Our target is Caur_2542, a UPF0173 metal-dependent hydrolase from Chloroflexus aurantiacus: MATLGRNVTITLIGHGTFHLTTPEGRNILIDAWVDGNPVCPEPWKARVRENLAAIFVTHGHFDHIADLVDLARETGATVVCQYDMVPYLEGEGIPAAQLVGFNKGGTVTVADVRATMTTAHHSSTIYENGQIINLGTAAGYVLRFSNGFTVYHTGDTCVTMDMQIIGELYRPDLVILPIGDHFTMDPRQAAYALKLIGAKYAIPEHYGTFPILTGTPEALIEHCREFGVTTEVIALKPGESVS

We start from this antibody Fv: VH: EVQLVQSGAEVKKPGESLRISCKGSGYSFTSYYMHWVRQAPGQGLEWMGGINPSGGSTGYNQKFKGRVTISADKSISTAYLQWSSLKASDTAMYYCARLGYYDLGPYYFDYWGQGTLVTVSS VL: AIQLTQSPSSLSASVGDRVTITCSATQSVKYMHWYLQKPGQSPQLLIYLGSNRASGVPDRFSGSGSGTDFTLKISRVEAEDVGVYYCMQALRTPYTFGQGTKVEIK

Predicted structure:
């Protein structure tokens, strides 16, 4: 297992949900599918709640927000999301004081993390009582920690030239990106995304959780060779950490 | 037409092993989770666990973890539920059920097998 | 685990009656699903995602509710509606069913 050596611990909870411990010891979650997540290890259901400072939300699909309201209410964590999700989440019972809504290109500081919202090409809707509810547009995040370590979480997306701009402006050390195919990038597209971004490390996500999500880290590595991409792929199993 | 066809009824003694099967047809078998649901005589429905037949990963209700093994053979579109040592309390009807979804959740069981009656008595 | 409690546990109805079955959860769930198990048969999906009827389910069946309280209604019950009705949540593992509501037609 690779060593980051940067006082940041990144744990795959499962699917697209990640737990991070920051250099200052603060705990954050990216997305919120935990209790109902079929691949989430049982011990981590309790551990994600421990001293949780913030939850960053990429978009409103069920597999990313299924436990968001309960986690936010139980923990008091600040929920950071695209602005148009705020009225929906407040209506679902998250106190207004816990909600930080902003939009693409903006930067907010929550805990010891400077978070810039990026583009992502994906829908962001929820099906509720026979209606499709629009939760704004999908997003990614550039997370800049107090020691300069920078994580780019692409969110659910296809490959896009915006990734080159993001790589140039923020020079992320590590990228978290989907490889599952069908609803997101496949492994070949993700390898090209890594070429555009130029990060030292990549953690694949959003694969294998559902049978239709057929992409694999092995295929990602193969296509990185195809494109001459030197990014090191760190394939975490649910509950595994890198630090 | 989606069909889930289960193996026939079984009569066993305590301590014996057993594997029952569920064959899926009319859909891409590897594109859906397959789950098992138990119904003890005169009782309600109880979720046991499921499998992703593409990669073989499983999830169990903690009550049944260590008591049963769920597996699949994707080459013949078949899921299995297996006991290494049956108890009299394992007497029940066992259903396989396909886990349906809209987009990538939420979940519900959209198709069910006909059931396999397992009787464990001395 | 999220416990689901149905009410009533059983009922007897005449053809044409309106039947109402409730399901209470110990925690908020977003969607309730409903199944019918006719005598001697496997369960079959009636209502999914709170209010959507499964394919082939007559429009006399409807589901409603939110949070912790959900309702299944049969507007005019027919002889073929006999069986045990179950509510079910799959928001969180373990997935759980209500204890069942037995409907008899007299």
């Amino acid at each position: 297992m690779a060593t980051l050596g940067r006082n940041v611990t990144i744990t795959l909870i499962g699917h697209g949900t990640f737990h991070l411990t920051t250099p200052e010891g603060r705990n954050i979650l990216i997305d919120a599918w935990v209790d109902g997540n079929p691949v989430c290890p049982e011990p981590w259901k309790a551990r994600v709640r421990e001293n949780l400072a913030a939850i960053f939300v990429t978009h409103g699909h069920f597999d990313h927000i299924a436990d968001l309201v309960d986690l936010a209410r139980e923990t008091g964590a600040t929920v950071v999301c695209q602005y148009d999700m705020v009225p929906y989440l407040e209506g679902e019972g998250i106190p207004a004081a816990q909600l930080v809504g902003f939009n693409k290109g903006g930067t907010v500081t929550v805990a010891d993390v400077r978070a810039t919202m990026t583009t992502a090409h994906h829908s962001s809707t929820i099906y509720e009582n026979g209606q499709i509810i629009n939760l704004g547009t999908a997003a990614g995040y550039v997370l800049r920690f107090s020691n300069g370590f920078t994580v780019y979480h692409t969110g659910d997306t296809c490959v896009t030239m915006d990734m080159q701009i993001i790589g140039e402006l923020y020079r992320p050390d590590l990228v978290i990106l989907p490889i599952g195919d069908h609803f997101t990038m496949d492994p070949r597209q993700a390898a090209y995304a890594l070429k555009l971004i130029g990060a030292k490390y990549a953690i694949p996500e959003h694969y294998g959780t559902f049978p239709i999500l057929t992409g694999t880290p092995e295929a990602l590595i193969e296509h990185c060779r195809e494109f001459g991409v030197t990014t090191e792929v760190i394939a975490l199993k649910p509950g595994e950490s890198v630090s | 037409e989606v069909q889930l066809v289960q193996s026939g009824a079984e009569v066993k003694k305590p301590g014996e092993s057993l594997r029952i099967s569920c064959k899926g047809s009319g859909y891409s078998f590897t594109s859906y989770y397959m789950h098992w649901v138990r119904q003890a005589p005169g009782q309600g429905l109880e979720w046991m666990g499921g499998i992703n037949p593409s990669g073989g990963s499983t999830g169990y209700n903690q009550k049944f973890k260590g008591r049963v093994t769920i597996s699949a053979d994707k080459s013949i579109s078949t899921a299995y539920l297996q006991w290494s040592s049956l108890k009299a309390s394992d007497t029940a009807m066992y259903y396989c059920a396909r886990l349906g979804y809209y987009d990538l959740g939420p979940y519900y069981f959209d198709y069910w097998g006909q059931g396999t009656l397992v009787t464990v008595s001395s | 685990a999220i416990q689901l409690t149905q009410s009533p546990s059983s009922l007897s109805a005449s053809v044409g009656d309106r039947v109402t079955i409730t399901c209470s959860a110990t925690q908020s769930v977003k969607y309730m699903h409903w199944y019918l198990q006719k005598p001697g048969q496997s369960p079959q999906l009636l209502i999914y995602l709170g209010s959507n009827r499964a394919s082939g389910v007559p429009d006399r069946f409807s589901g409603s509710g939110s949070g912790t309280d959900f309702t299944l209604k049969i507007s005019r019950v027919e002889a073929e509606d006999v069986g045990v009705y179950y509510c079910m949540q799959a928001l969180r593992t373990p997935y759980t069913f209500g204890q069942g509501t037995k409907v008899e037609i007299k």

The site we will follow is mostly loops, carrying D35, G36, P38, F62 and a largely hydrophobic stretch from G208 to T214. Helices contribute A66 and the charged E42, K45, D67 and D70, and a strand supplies Y127.

I label antibody residues VH or VL, numbered sequentially along each chain; unlabelled residues belong to the target. Every structure and change in binding here comes from computation, and none from measurement. Each mutant is built on, and compared with, the best so far, our working design.

## Mutant 1

We begin with VH L104R in CDR-H3 and VL L91W in CDR-L3. The starting antibody cannot be placed reliably, so we don't know what either leucine touches. The binder with these mutations is predicted to underperform the working design. Its placement is also uncertain, leaving us without a structural explanation, and we keep neither.

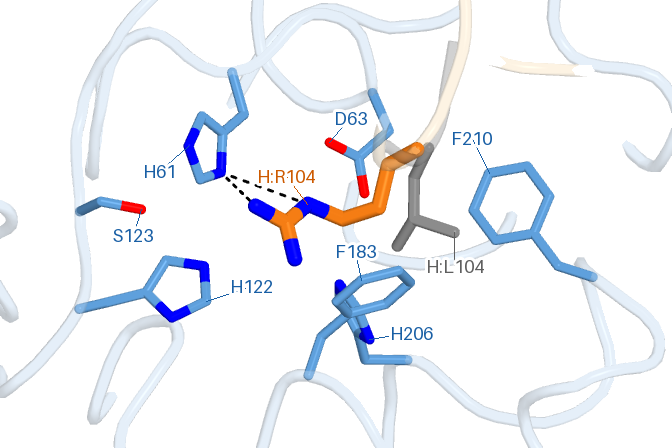
VH L104R near target H61, D63, F183 and F210, with the old side chain gray, the new one orange and target residues blue. The close-ups each come from a single predicted structure, whose polar contacts are dashed; only those that persist from model to model count as bonds in the text.

## Mutant 2

Next, VH Y102D swaps a CDR-H3 tyrosine, its partners unknown, for a small acid. Once it is introduced, the modelled interaction weakens. We still have no trustworthy pose to interpret, and the tyrosine stays.

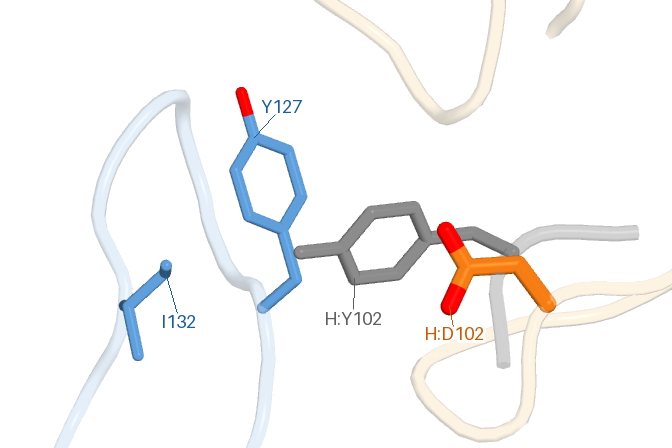
VH Y102D with target Y127 and I132.

## Mutant 3

Now take two aromatic swaps, VH Y107F in CDR-H3 and VL Y31W in CDR-L1, again with the old contacts unknown. For binding, the pair is predicted to be beneficial, and it enters the working design. A credible pose appears, with VH F107 against F210 and VL W31 against F62. Less polar rings plausibly suit these phenylalanines, though we cannot divide the credit.

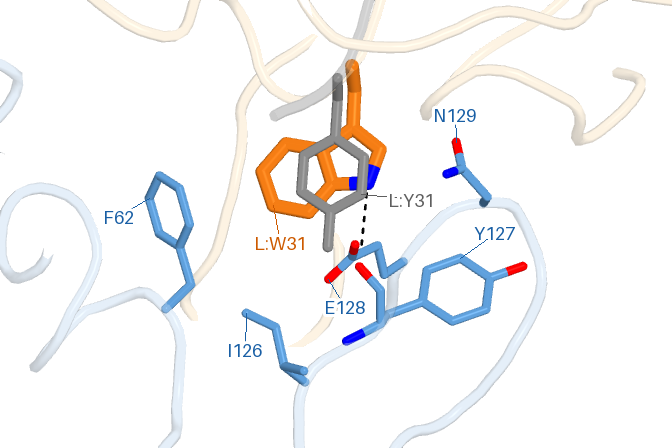
VL Y31W with target F62, I126 and Y127.

## Mutant 4

Here we combine framework VH K65Q, CDR-H3 mutations VH Y102D, VH D103F and VH L104R, and VL T93Y in CDR-L3. Beforehand, VH K65 has no stable partner, VH Y102 rests on Y127, and VH D103 grazes H61 and F183. VH L104 lies against D63, F183, F210 and L213, while VL T93 just reaches K45.

Following these mutations, the binder is expected to bind far more tightly, and we keep them all. VH F103 settles against F183, F210 and I212, and VH R104 takes over Y127, leaving VH D102 free, like VH Q65. VL Y93 meets P38 and forms a backbone-to-backbone hydrogen bond with D35. A ring probably suits that hydrophobic patch better than an aspartate, but the gain belongs to the whole set.

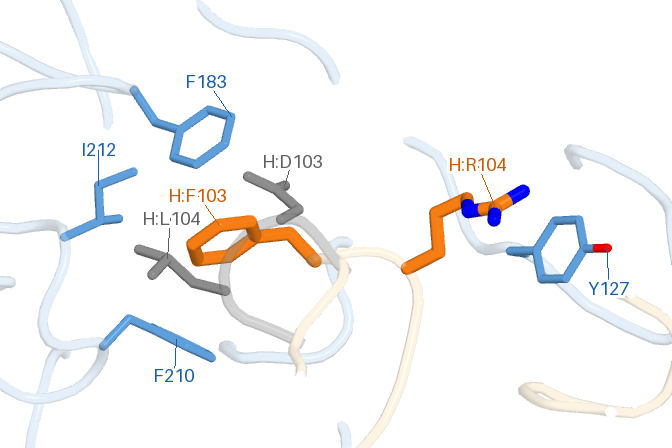
VH L104R and VH D103F with target Y127, F183, F210 and I212, the old binder laid onto the new pose.

## Mutant 5

Consider VH S31D in CDR-H1, VL S28K in CDR-L1 and VL L91W. VH S31 skims P211, VL S28 has no lasting contact, and VL L91 leans on F62. Versus the working design, this mutant is predicted to bind slightly worse, so we set it aside.

VH D31 reaches I212, VL K28 forms a salt bridge with D70, and VL W91 spreads over D35, G36, A66 and D67. However, the pose shifts, separating VH Y33 from P38, VH Y101 from P211 and VH F103 from F183. Those losses may just outweigh the gains.

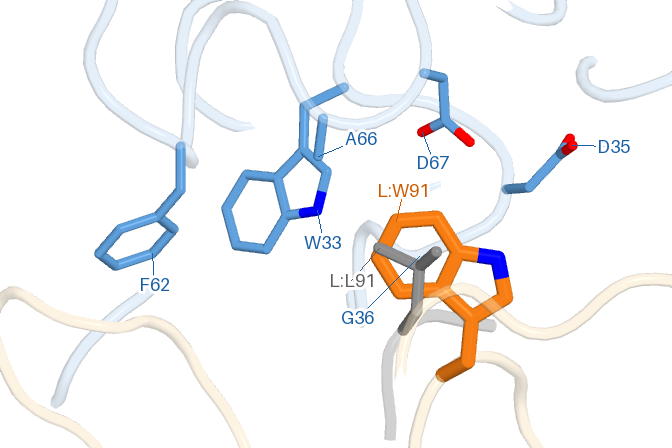
VL L91W with target D35, G36, F62, A66 and D67.

## Mutant 6

This time VL L91W comes with VH P106A in CDR-H3. Both original residues sit against F62. In predicted binding, the variant is severely impaired, and we drop it. VH A106 makes no stable contact, VL W91 turns to A66, and VL K30 loses its polar links to Y88 and E92. Giving up both contacts with F62 may be costly, and removing proline may also loosen the loop.

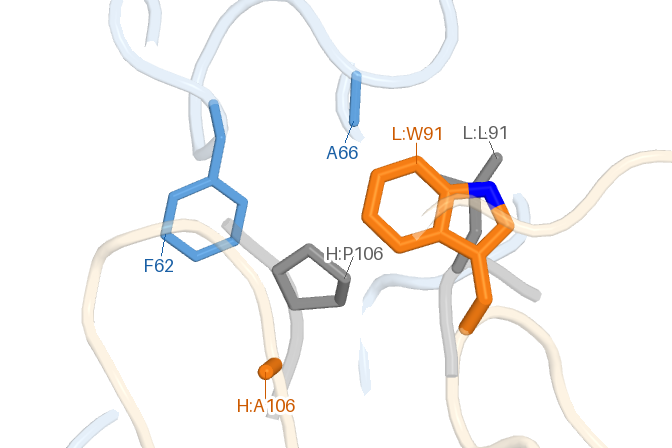
VL L91W and VH P106A with target F62 and A66.

## Mutant 7

VL Y95W enlarges a CDR-L3 residue with no consistent target contact. The binder carrying it falls behind the working design in the prediction, so we retain tyrosine. The tryptophan finds no partner either, but VL R92 switches its salt bridge from D67 to E74, and VL K30 loses one with E128. The cost seems indirect, perhaps from extra bulk disturbing nearby loops.

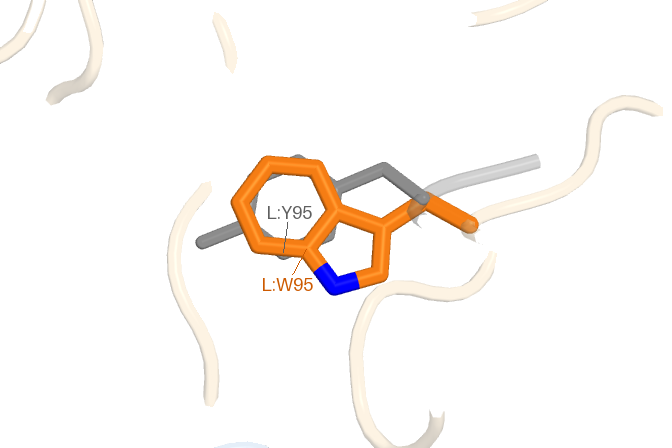
VL Y95W, with no target residue close enough to draw.

## Mutant 8

Now we pair VH S31D with VL L91W, replacing the serine near P211 and the leucine on F62. With these in place, the computed interaction weakens, and neither is kept. We see much the same shift and lost VH contacts as in mutant 5. That mutant also had VL S28K and suffered only slightly, which suggests its bridge to D70 helps.

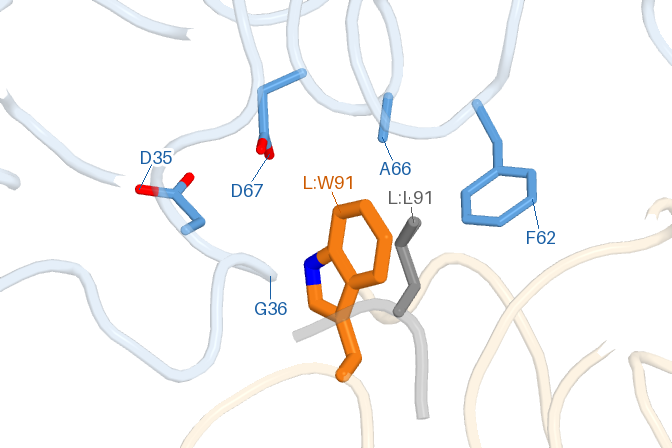
VL L91W with target D35, G36, F62, A66 and D67.

## Mutant 9

Take VH S31D and VL L91W again, adding VH S54N, VH S57D and VH G59K at CDR-H2 positions that have no steady hold on the target. The combination is predicted to benefit binding, and it becomes our working design.

The pose shifts as before, with VH D31 on I212 and VL W91 across D35, G36, A66 and D67. Now VH N54 also hydrogen-bonds to the backbone of P211, while VH D57 and VH K59 remain unengaged. Comparison with mutant 8 credits the CDR-H2 mutations as a group. The hydrogen bond is one possible reason.

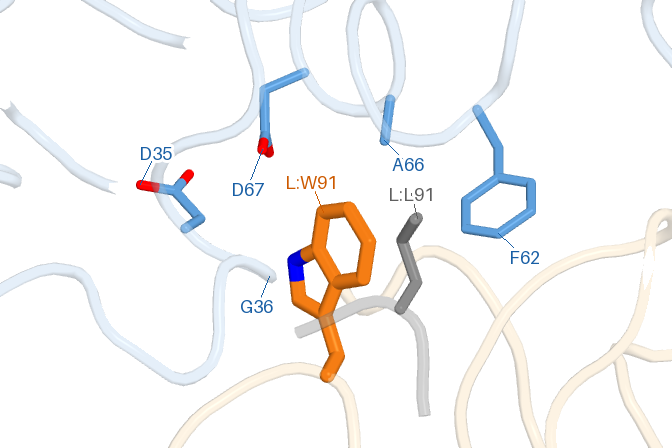
VL L91W amid target D35, G36, F62, A66 and D67.

## Mutant 10

VH N54Y replaces the asparagine bonded to P211, and VL S55T alters a CDR-L2 serine without a target partner. After these mutations, the binder is expected to hold about as tightly as the working design, which stays. VH Y54 rests on T214, VH Y33 gains a hydrogen bond to the G208 backbone, and VL T55 remains free. Either the new contacts compensate, or the asparagine's bond matters little.

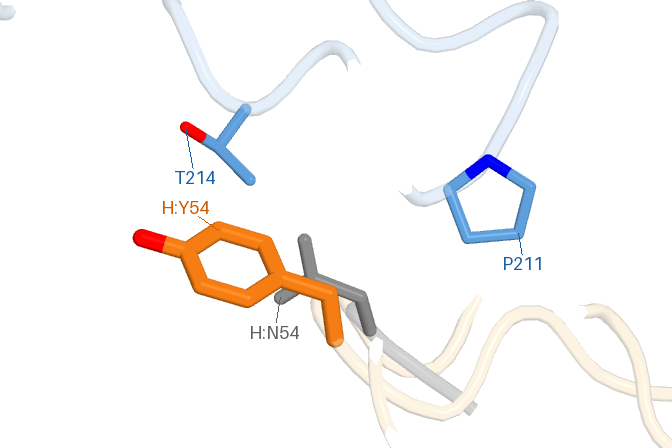
VH N54Y with target P211 and T214.

## Mutant 11

VH G55S and VH D57E change CDR-H2 residues that don't engage the target. Against the working design, this mutant is modelled to bind about equally well, and we pass over it. Neither new side chain finds a partner. VH N54 loses its bond to P211 without evident cost, another hint that this bond is dispensable.

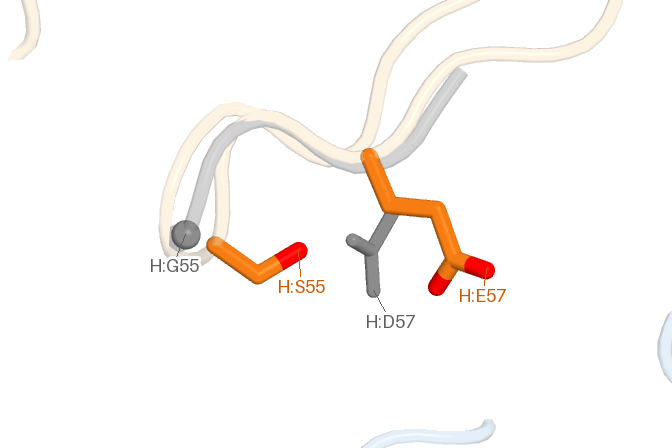
VH G55S and VH D57E, with no target residue near enough to show.

## Mutant 12

Here VH G55S comes with VL S28K, and neither old residue has a stable contact. The binder with this pair is predicted to outbind the working design, so both go forward. VL K28 forms its salt bridge with D70, while VH S55 stays unengaged and the same contacts disappear as in mutant 11. Given that result, and mutants 5 and 8, the charge pair is the likelier contributor.

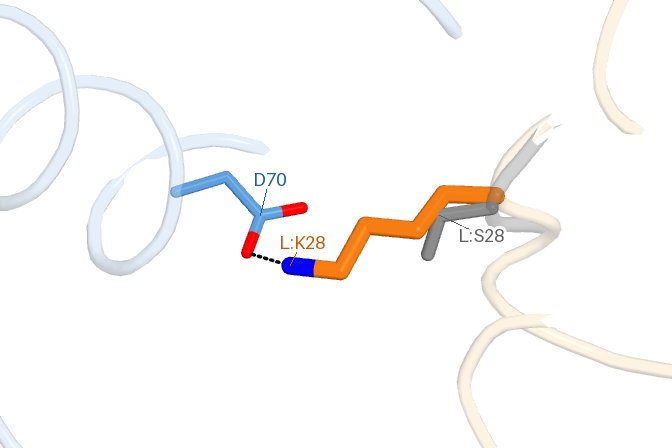
VL S28K with target D70.

## Mutant 13

We now combine VH N54Y, VH D57E and VL S55T. At this point VH N54 only brushes P211 and T214, and the others have no regular partners. Once they are introduced, the predicted interaction persists essentially unaltered, and we adopt none. Only VH Y54 engages the target, again at T214, a contact that apparently adds little.

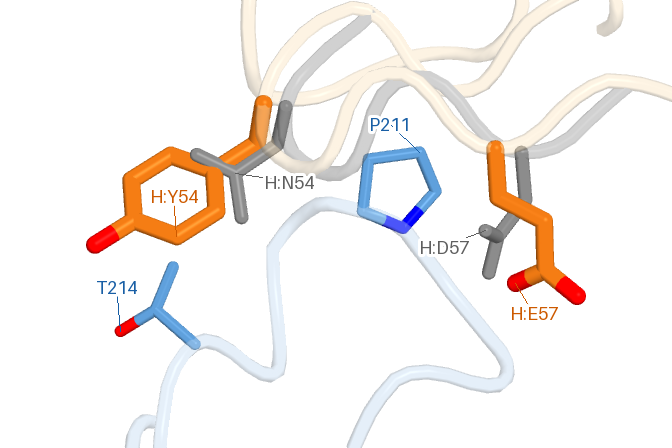
VH N54Y and VH D57E with target P211 and T214.

## Mutant 14

VH P106I replaces the proline on F62, and VL K28F replaces the lysine paired with D70. For computed binding, this is strongly detrimental, and both are discarded.

VH I106 still touches F62, but VL F28 has no partner. The pose moves, VH F103 leaves Y127, VH F107 leaves P38, and VH K59 approaches the like-charged K45. Losing the salt bridge and losing proline's constraint on the loop could both contribute.

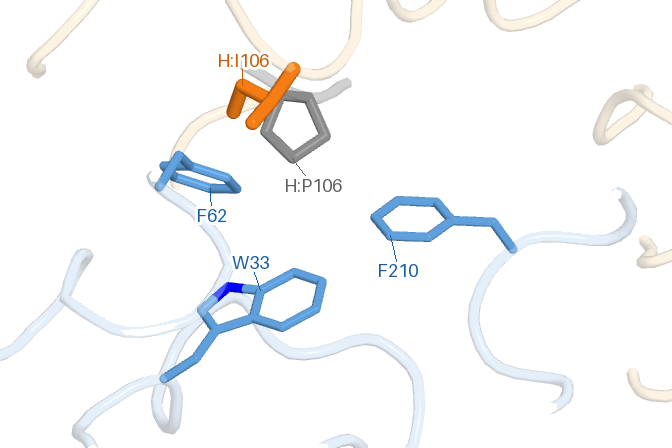
VH P106I with target W33, F62 and F210.

## Mutant 15

VH S28T in CDR-H1 and VL S55T each add a methyl group to a serine with no persistent contact. Binding-wise, the variant is predicted to be about unchanged, and the working design stands. Neither threonine engages the target, which probably explains it.

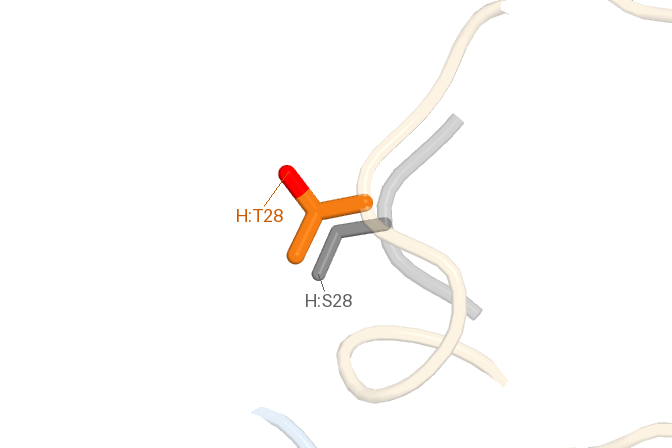
VH S28T, with no target residue within drawing range.

## What this target favors

Our best design is mutant 12, which also carries the mutations of mutants 3, 4 and 9. Its interface is confidently modelled, and it is predicted to bind far better than the start.

Here is its sequence: VH: EVQLVQSGAEVKKPGESLRISCKGSGYSFTDYYMHWVRQAPGQGLEWMGGINPNSGDTKYNQKFQGRVTISADKSISTAYLQWSSLKASDTAMYYCARLGYDFRGPFYFDYWGQGTLVTVSS VL: AIQLTQSPSSLSASVGDRVTITCSATQKVKWMHWYLQKPGQSPQLLIYLGSNRASGVPDRFSGSGSGTDFTLKISRVEAEDVGVYYCMQAWRYPYTFGQGTKVEIK

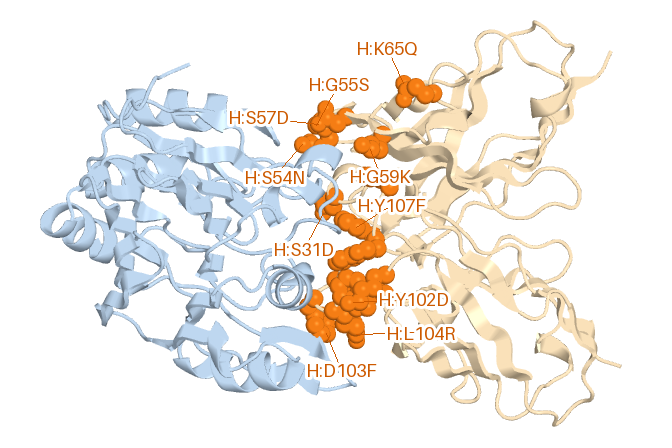
The final complex, with the target pale blue, the binder pale orange and side chains that differ from the start as orange spheres.

The predictions favor a ring-rich CDR-H3 against the target's hydrophobic side chains: VH Y101 on F210, VH F107 on F210 and P38, VH P106 on F62, and VH F103, alongside the long VH R104, on Y127. Nearby, VH Y33 and VH N52 offer hydrogen bonds to the T209 and G208 backbones, and VH D31 touches I212.

Toward the acidic helices, they favor positive side chains, with VL K28 pairing with D70, VL R92 with E42, and VL K30 bonding to the A66 backbone. Aromatic VL Y93 covers P38, and VL W91 spans D35, G36, A66 and D67, although that tryptophan is part of a predicted gain only alongside the CDR-H2 mutations.

They argue against tryptophan at VL 95, and against replacing VH P106 or VL K28, though those replacements are only seen in combinations. Conservative swaps at positions without a target partner are expected to bring little.